# Changes to a minibinder against an ArsR-type protein

The target was an HTH arsR-type domain-containing protein from Candidatus Woesearchaeota.

Target sequence: MQMSAKQTPKQTLASARHSPRMLAAFYKALGDEQRLAILRQLAQQGEQCICDIAHSLGRDQSVAYRHIRMLEAAGLVLTRKDGPYLLCRIAPGAKKHLEEPPCLKASRRR

Starting binder sequence: PGKLSEEERKEFAEMMQKLANYLAKLFKEYNELAEKMEKNGASEEDMEKLDKIAKTIILTMIYAYFKTLEFLEAQ

Modelled complex:
């Protein structure tokens, strides 16, 4: 956001899904090597259980769980329970960019 | 001879060019919207649009990074 010091926009922070806090959470979630590795694994392999994610990282499940929670809070990952398993996948809003950006989709039929 | 064929290397380069062109378009859209907001004041809808474009740029760059890693691992 680019504003002059004289012209403050009339927006309330309480109504903003795009608040500085939400944007900060997004960038913070992406600023970690292991969270990027989790995103890469999910983008390449699809839905994974948290145990497989922990094993791939070489970390225990509590560490993997904390990373997953940060990614979920940022809107990058969704989780669901399936019996004793916690399954993780790329959130739909992020999936279209992390798995195949629109610019790469086949459109040679014009 | 490398592990990747010349055709595979060319495909990677073409994909990267498409991603670069797409990113350039997104940056242009971002800047045009930001200039409009600076001149006319920011609506909540404008702020949501700007945020969405910024997130799309970042996620596209991360995708490019993942494909670059995949390419390098195949070398």
């Amino acid at each position: 956001m680019q504003m002059s010091a004289k012209q403050t926009p009339k927006q309330t922070l309480a109504s903003a899904r795009h608040s500085p806090r939400m944007l900060a959470a997004f960038y913070k979630a992406l600023g970690d090597e292991q969270r990027l590795a989790i995103l890469r694994q999910l983008a390449q392999q699809g839905e994974q259980c948290i145990c497989d994610i922990a094993h791939s990282l070489g970390r225990d499940q509590s560490v993997a769980y904390r990373h997953i929670r940060m990614l979920e809070a940022a809107g990058l990952v969704l989780t669901r329970k399936d019996g004793p398993y916690l399954l993780c996948r790329i959130a739909p809003g992020a999936k279209k960019h992390l798995e195949e950006p629109p610019c790469l989709k086949a459109s040679r039929r014009r | 001879p490398g592990k990747l064929s010349e055709e595979e290397r060319k495909e990677f380069a073409e994909m990267m060019q498409k991603l670069a062109n797409y990113l350039a378009k997104l940056f242009k859209e971002y800047n045009e919207l930001a200039e409009k907001m600076e001149k006319n004041g920011a609506s909540e809808e404008d702020m949501e649009k700007l945020d969405k474009i910024a997130k799309t740029i970042i996620l596209t760059m991360i995708y490019a990074y993942f494909k670059t890693l995949e390419f390098l691992e195949a070398q």

All structures and binding effects described here were predicted by computation, not measured.

1. Isoleucine in place of the binder's Glu44, with methionine in place of Ile58, produced essentially unaltered predicted binding. Both sat on the binder's second helix. Position 44 only grazed target Ser15 either way, and methionine lay against target Phe26 and Tyr27 just as isoleucine had. The starting sequence remained the working design.

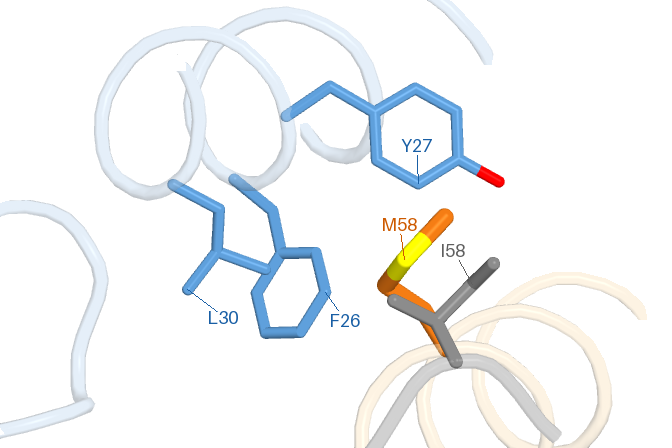
Methionine (new, orange) in place of binder Ile58 (old, gray), with target Phe26, Tyr27 and Leu30 (blue). The close-ups each come from a single predicted structure, whose polar contacts are dashed; the text follows the consensus of the predictions, so the two can differ.

2. Glutamate in place of Lys52 and isoleucine in place of Thr56 strengthened predicted binding. Lys52 had sat near target Lys96; glutamate found no steady partner but presumably relieved that repulsion. Isoleucine offered target His97 a more hydrophobic surface than threonine had. Either could have helped, and both entered the working design.

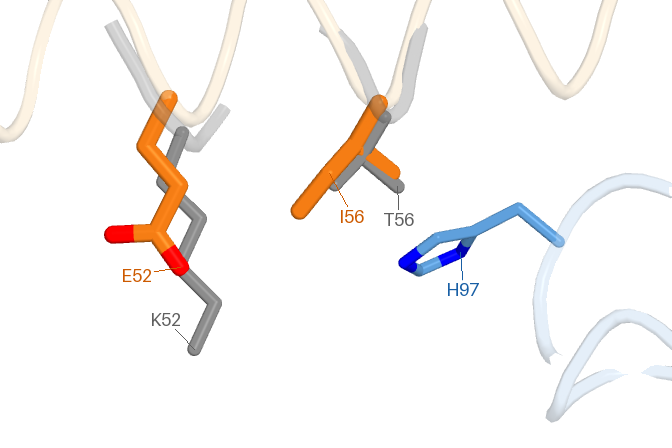
Isoleucine in place of Thr56 and glutamate in place of Lys52, with target His97.

3. With leucine in place of both Ile58 and Phe66, and glutamine in place of Glu73, the candidate was predicted to bind more weakly than the working design. Leu58 additionally reached target Leu30, but Leu66 lost target Leu39 and Ala43, and position 73 traded its salt bridge to target Arg40 for a hydrogen bond. Those losses may have outweighed any gains.

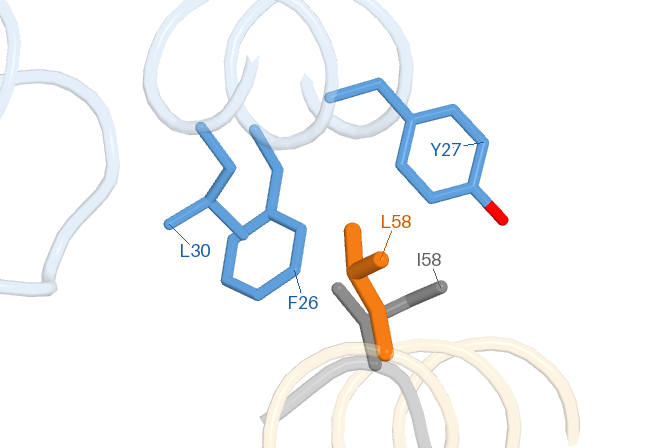
Leucine in place of Ile58, with target Phe26, Tyr27 and Leu30.

4. In this binder, aspartate in place of Glu70 boosted predicted binding. The shorter acid kept the hydrogen bond to target Gln44 and added a salt bridge to target Arg40. The charge was the same, so the benefit probably lay in its placement. Asp70 was carried forward.

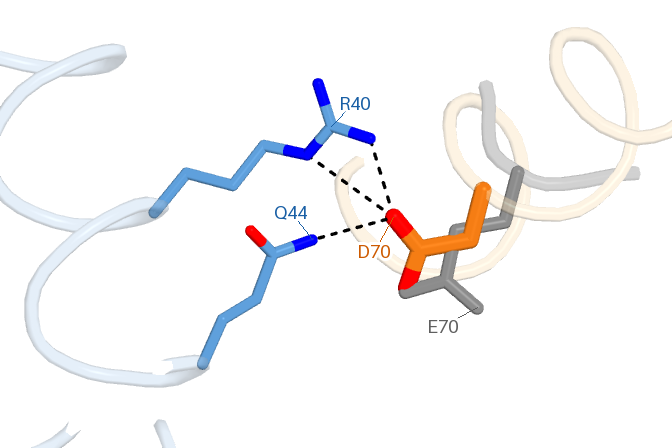
Aspartate in place of Glu70, with target Arg40 and Gln44.

5. Aspartate in place of Glu11, glycine in place of Asp51 and arginine in place of Tyr63 were expected to weaken binding greatly. Position 11 had no steady contact either way. Glycine gave up target His18, while arginine lost target Leu104 and brought charge against target Leu98 and Pro101. The binder also shifted on the target, making the damage hard to assign.

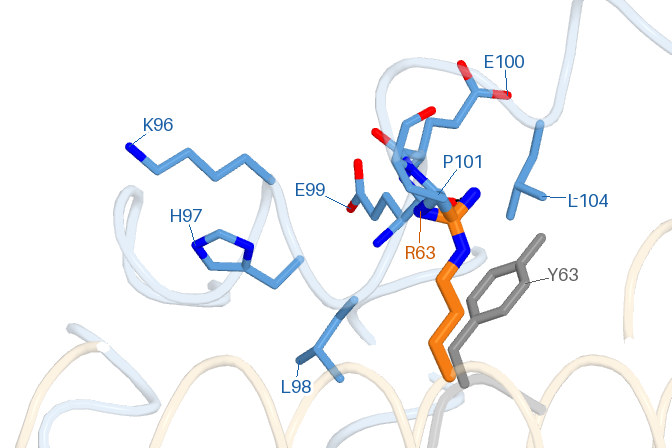
Arginine in place of Tyr63, with target Leu98, Glu99, Pro101 and Leu104.

6. Valine in place of Asp51, with methionine in place of Lys55, produced tighter predicted binding. Valine gave up a hydrogen bond to target His18 but nestled against target His18, Ser19 and Pro20. Methionine kept target Leu23 and Phe26 and added target Met22. This largely nonpolar patch seemed to prefer uncharged partners, and both changes were kept.

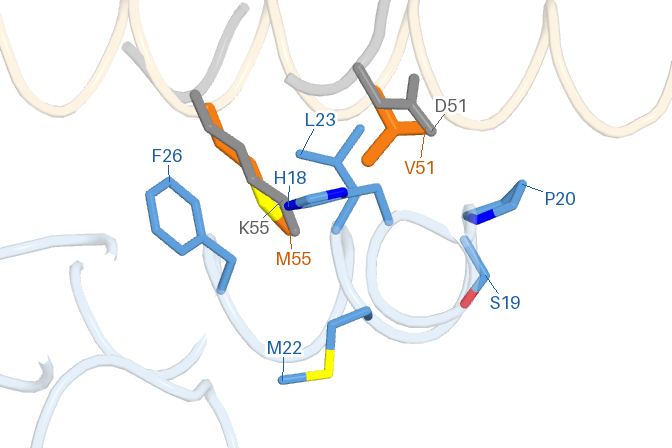
Valine in place of Asp51 and methionine in place of Lys55, with target His18, Pro20, Met22 and Phe26.

7. A candidate with aspartate in place of Glu48, glutamate in place of Met55 and isoleucine in place of Leu69 was predicted to bind far more weakly than the working design. Glu55 formed a salt bridge to target Arg17 but left target Met22 and Leu23, and binder Met47 and Val51 came off target Pro20. Asp48 lost target Ser15, while Ile69 stayed on target Arg40. The new ion pair apparently could not repay the lost packing.

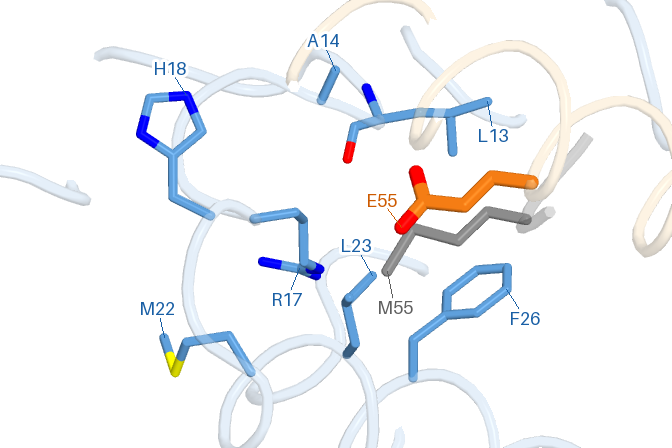
Glutamate in place of Met55, with target Arg17, Met22, Leu23 and Phe26.

8. Here, phenylalanine in place of Leu19 and proline in place of Val51 reduced predicted binding. On the binder's first helix, position 19 exchanged target Pro101 for Cys103. Proline touched target Leu23 but abandoned the target's His18 to Pro20 stretch; lacking a backbone amide hydrogen, it may also have strained the second helix.

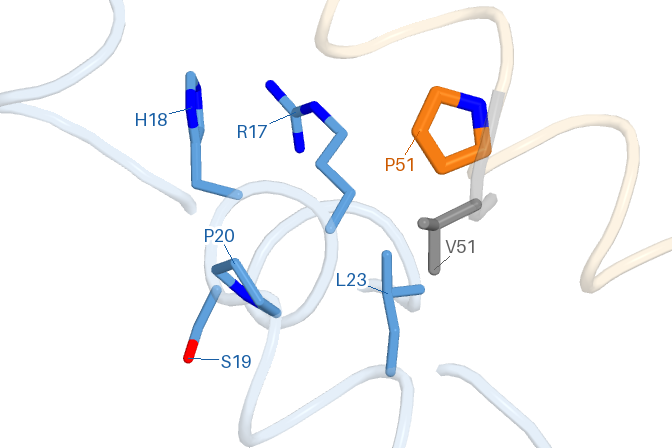
Proline in place of Val51, with target His18, Ser19, Pro20 and Leu23.

9. Phenylalanine in place of Tyr63 was expected to leave binding about as it was. The ring still rested on target Leu98, Glu99, Pro101 and Leu104, suggesting that the hydroxyl contributed little. The working design kept tyrosine.

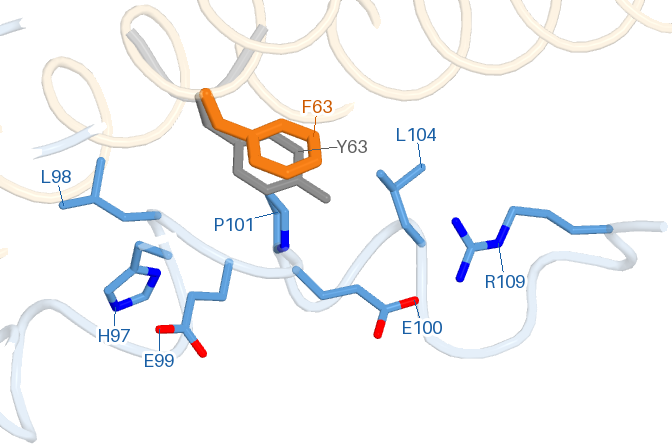
Phenylalanine in place of Tyr63, with target Leu98, Glu99, Pro101 and Leu104.

10. Phenylalanine in place of Leu19, now with leucine in place of Ile58, produced weaker predicted binding. Phe19 again traded target Pro101 for Cys103, and Leu58 again added target Leu30. The contacts offered no clear explanation, and neither change was tested alone.

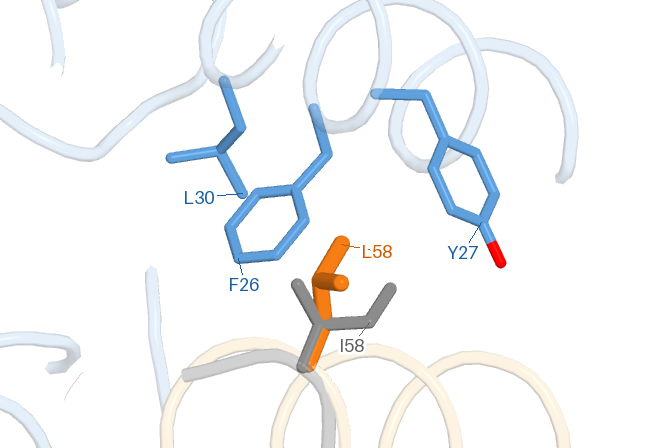
Leucine in place of Ile58, with target Phe26, Tyr27 and Leu30.

11. Phenylalanine in place of Met55 and methionine in place of Phe66 sharply weakened predicted binding. The ring at 55 held only target Phe26, losing target Met22 and Leu23, and the neighboring contacts with target Pro20 disappeared. Met66 exchanged target Leu39 for Leu98. Both positions stayed hydrophobic, so shape was the likelier problem.

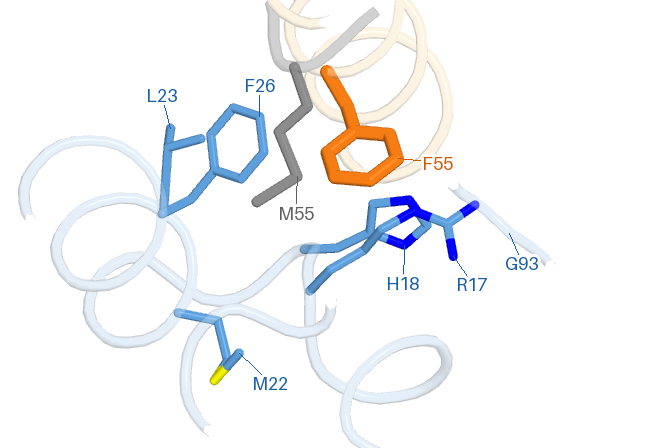
Phenylalanine in place of Met55, with target Met22, Leu23 and Phe26.

12. With arginine in place of Glu52, phenylalanine in place of Leu59 and serine in place of Asp70, the candidate was predicted to bind far more weakly than the working design. Serine hydrogen-bonded to target Arg40 and Gln44 but forfeited the salt bridge. Arg52 still touched target His18, though it restored a positive charge removed earlier. Phe59 added target Leu76, yet may have crowded a site that leucine already filled.

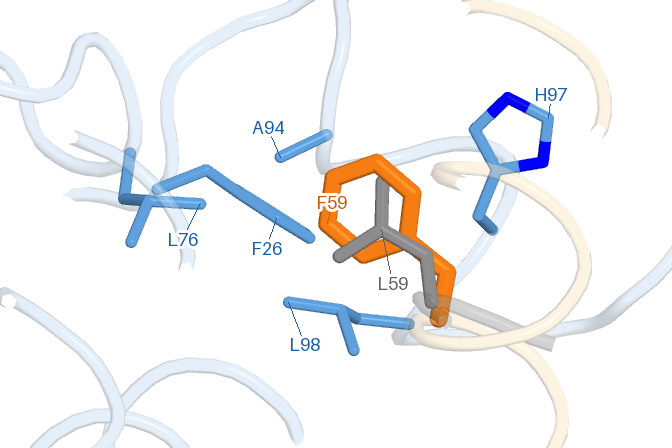
Phenylalanine in place of Leu59, with target Phe26, Leu76, Ala94, His97 and Leu98.

13. In this candidate, aspartate in place of Glu44, valine in place of Ile58 and phenylalanine in place of Tyr63 boosted predicted binding. The contacts hardly showed why: Asp44 merely brushed target Leu13, and the other two kept their partners. Phe63 alone had been neutral, which pointed to the other changes or to the combination. All three joined the working design.

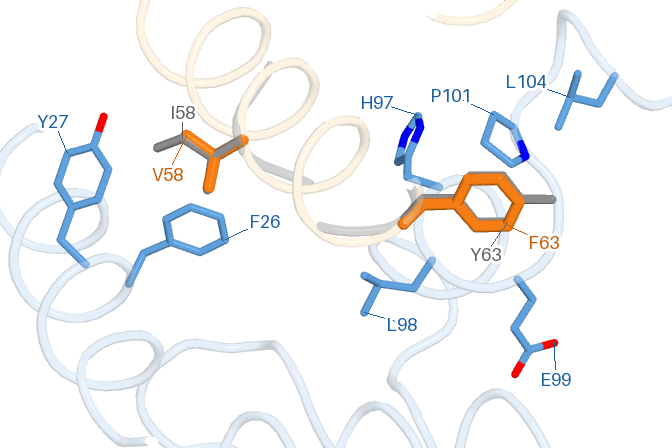
Phenylalanine in place of Tyr63 and valine in place of Ile58, with target Phe26, Tyr27, Leu98 and Pro101.

14. Leucine in place of Val51 was expected to weaken binding. It kept target His18 and Ser19 and exchanged target Leu23 for Pro20, while binder Met47 lost target Pro20 and binder Met55 lost target Met22. One extra carbon seemed enough to unsettle the neighbors along this face of the helix.

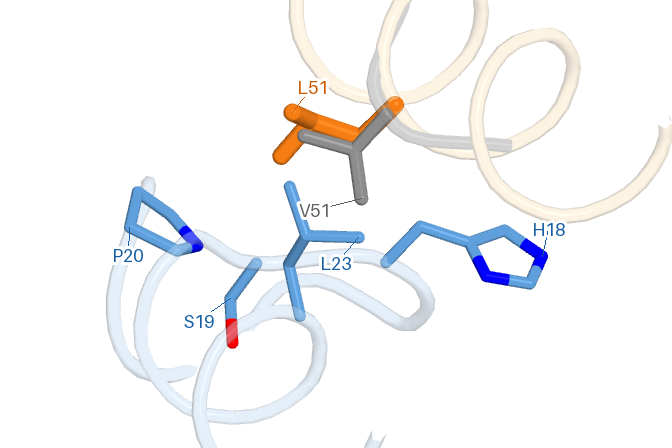
Leucine in place of Val51, with target His18, Ser19, Pro20 and Leu23.

15. Isoleucine in place of Asp44, with lysine in place of Leu69, produced weaker predicted binding. Isoleucine gained contact with target Gln11, Thr12 and Leu13, but lysine put a positive charge beside target Arg40, where leucine had supplied neutral packing. Repulsion was the more plausible cause, though it was not isolated.

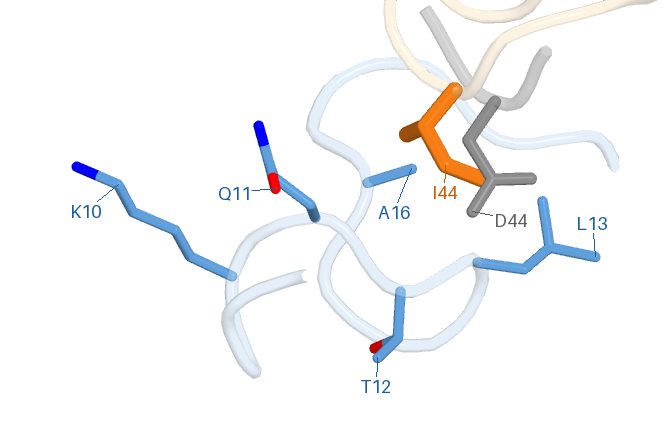
Isoleucine in place of Asp44, with target Gln11, Thr12 and Leu13.

16. Threonine in place of Met47, leucine in place of Val58 and glutamine in place of Asp70 greatly weakened predicted binding. Thr47 still met target Pro20, and Leu58 still met target Phe26 and Tyr27. The longer, neutral glutamine lost both the salt bridge to target Arg40 and the hydrogen bond to target Gln44. That was the most visible damage, although every candidate carrying Leu58 had also fared poorly.

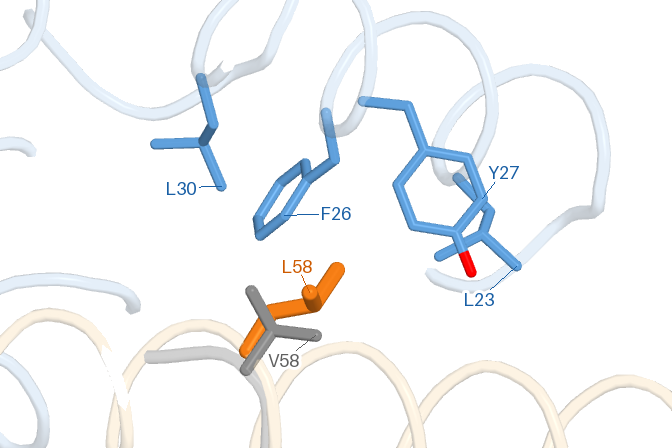
Leucine in place of Val58, with target Phe26 and Tyr27.

17. A candidate with aspartate in place of both Glu48 and Val51, and tryptophan in place of Phe63, was predicted to bind far more weakly than the working design. Asp48 lost target Ala16, and Asp51 pressed a charge against target Leu23, probably at a cost in desolvation. Tryptophan gained a hydrogen bond to the backbone of target Glu99, but its bulk may explain why binder Leu19 lost target Pro101 and binder Tyr22 moved from target Pro102 to Pro101.

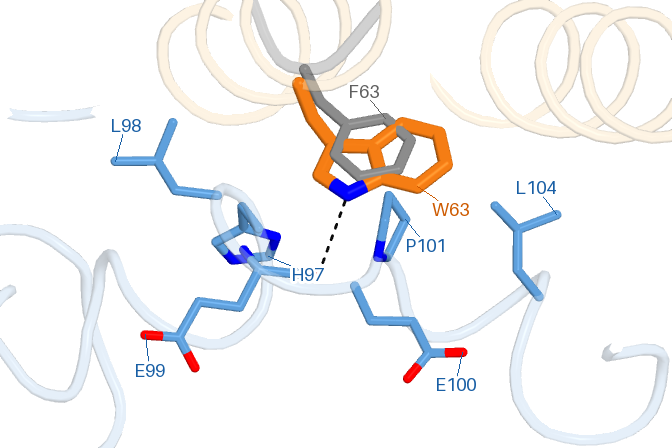
Tryptophan in place of Phe63, with target Leu98, Glu99, Pro101 and Leu104.

18. In this binder, arginine in place of Met55, glutamate in place of Leu59 and asparagine in place of Asp70 severely reduced predicted binding. Arg55 left target Met22 and Leu23 and approached the like-charged target Arg17. Glu59 put an acid among the target's nonpolar Phe26, Ala94 and Leu98, and Asn70 made hydrogen bonds but no salt bridge to target Arg40. Each was a plausible liability.

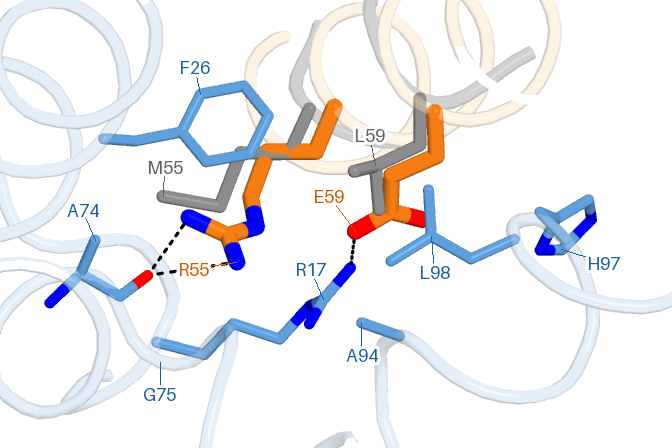
Glutamate in place of Leu59 and arginine in place of Met55, with target Arg17, Phe26, Ala94 and Leu98.

The best design overall was candidate 13, which had a confidently modelled interface and was predicted to bind far better than the start. It had acquired Asp44, Val51, Glu52, Met55, Ile56, Val58, Phe63 and Asp70.

Final binder sequence: PGKLSEEERKEFAEMMQKLANYLAKLFKEYNELAEKMEKNGASDEDMEKLVEIAMIIVLTMIFAYFKTLDFLEAQ

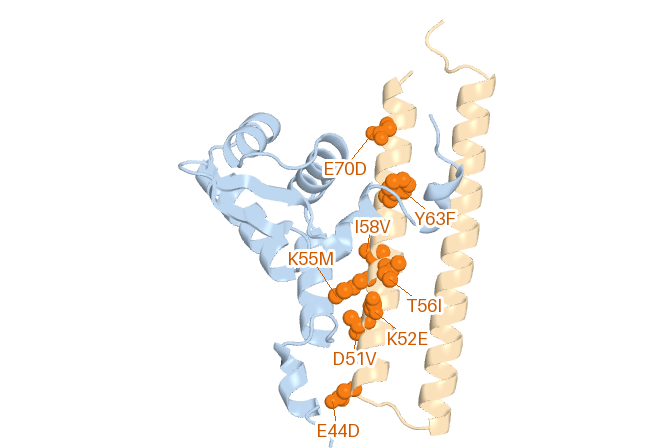
The final complex, with the target pale blue, the binder pale orange and side chains that differ from the start as orange spheres.

For this target, the predictions favored a closely fitted hydrophobic face on the binder's second helix. That meant a compact valine at 51 beside target His18, a flexible methionine at 55 across target Met22, Leu23 and Phe26, and a modest side chain such as valine at 58. Binder Leu59 and Ile62 covered target Leu98, and either phenylalanine or tyrosine served at 63. From the first helix, binder Met15, Lys18, Leu19 and Tyr22 lay along target Pro101 to Leu104.

Around target Arg40, the predictions favored acids backed by neutral packing: above all aspartate at 70, the only change to improve predicted binding when tested alone, alongside binder Glu73, Phe66 and Leu69. They disfavored leucine at 51 and, on the less direct evidence of combined changes, charge at 51, 55, 59 or 63, positive residues at 52 or 69, a neutral residue at 70, leucine at 58, and new or larger rings at 19, 55, 59 or 63. Fit and charge placement appeared to matter more than simply touching more of the target.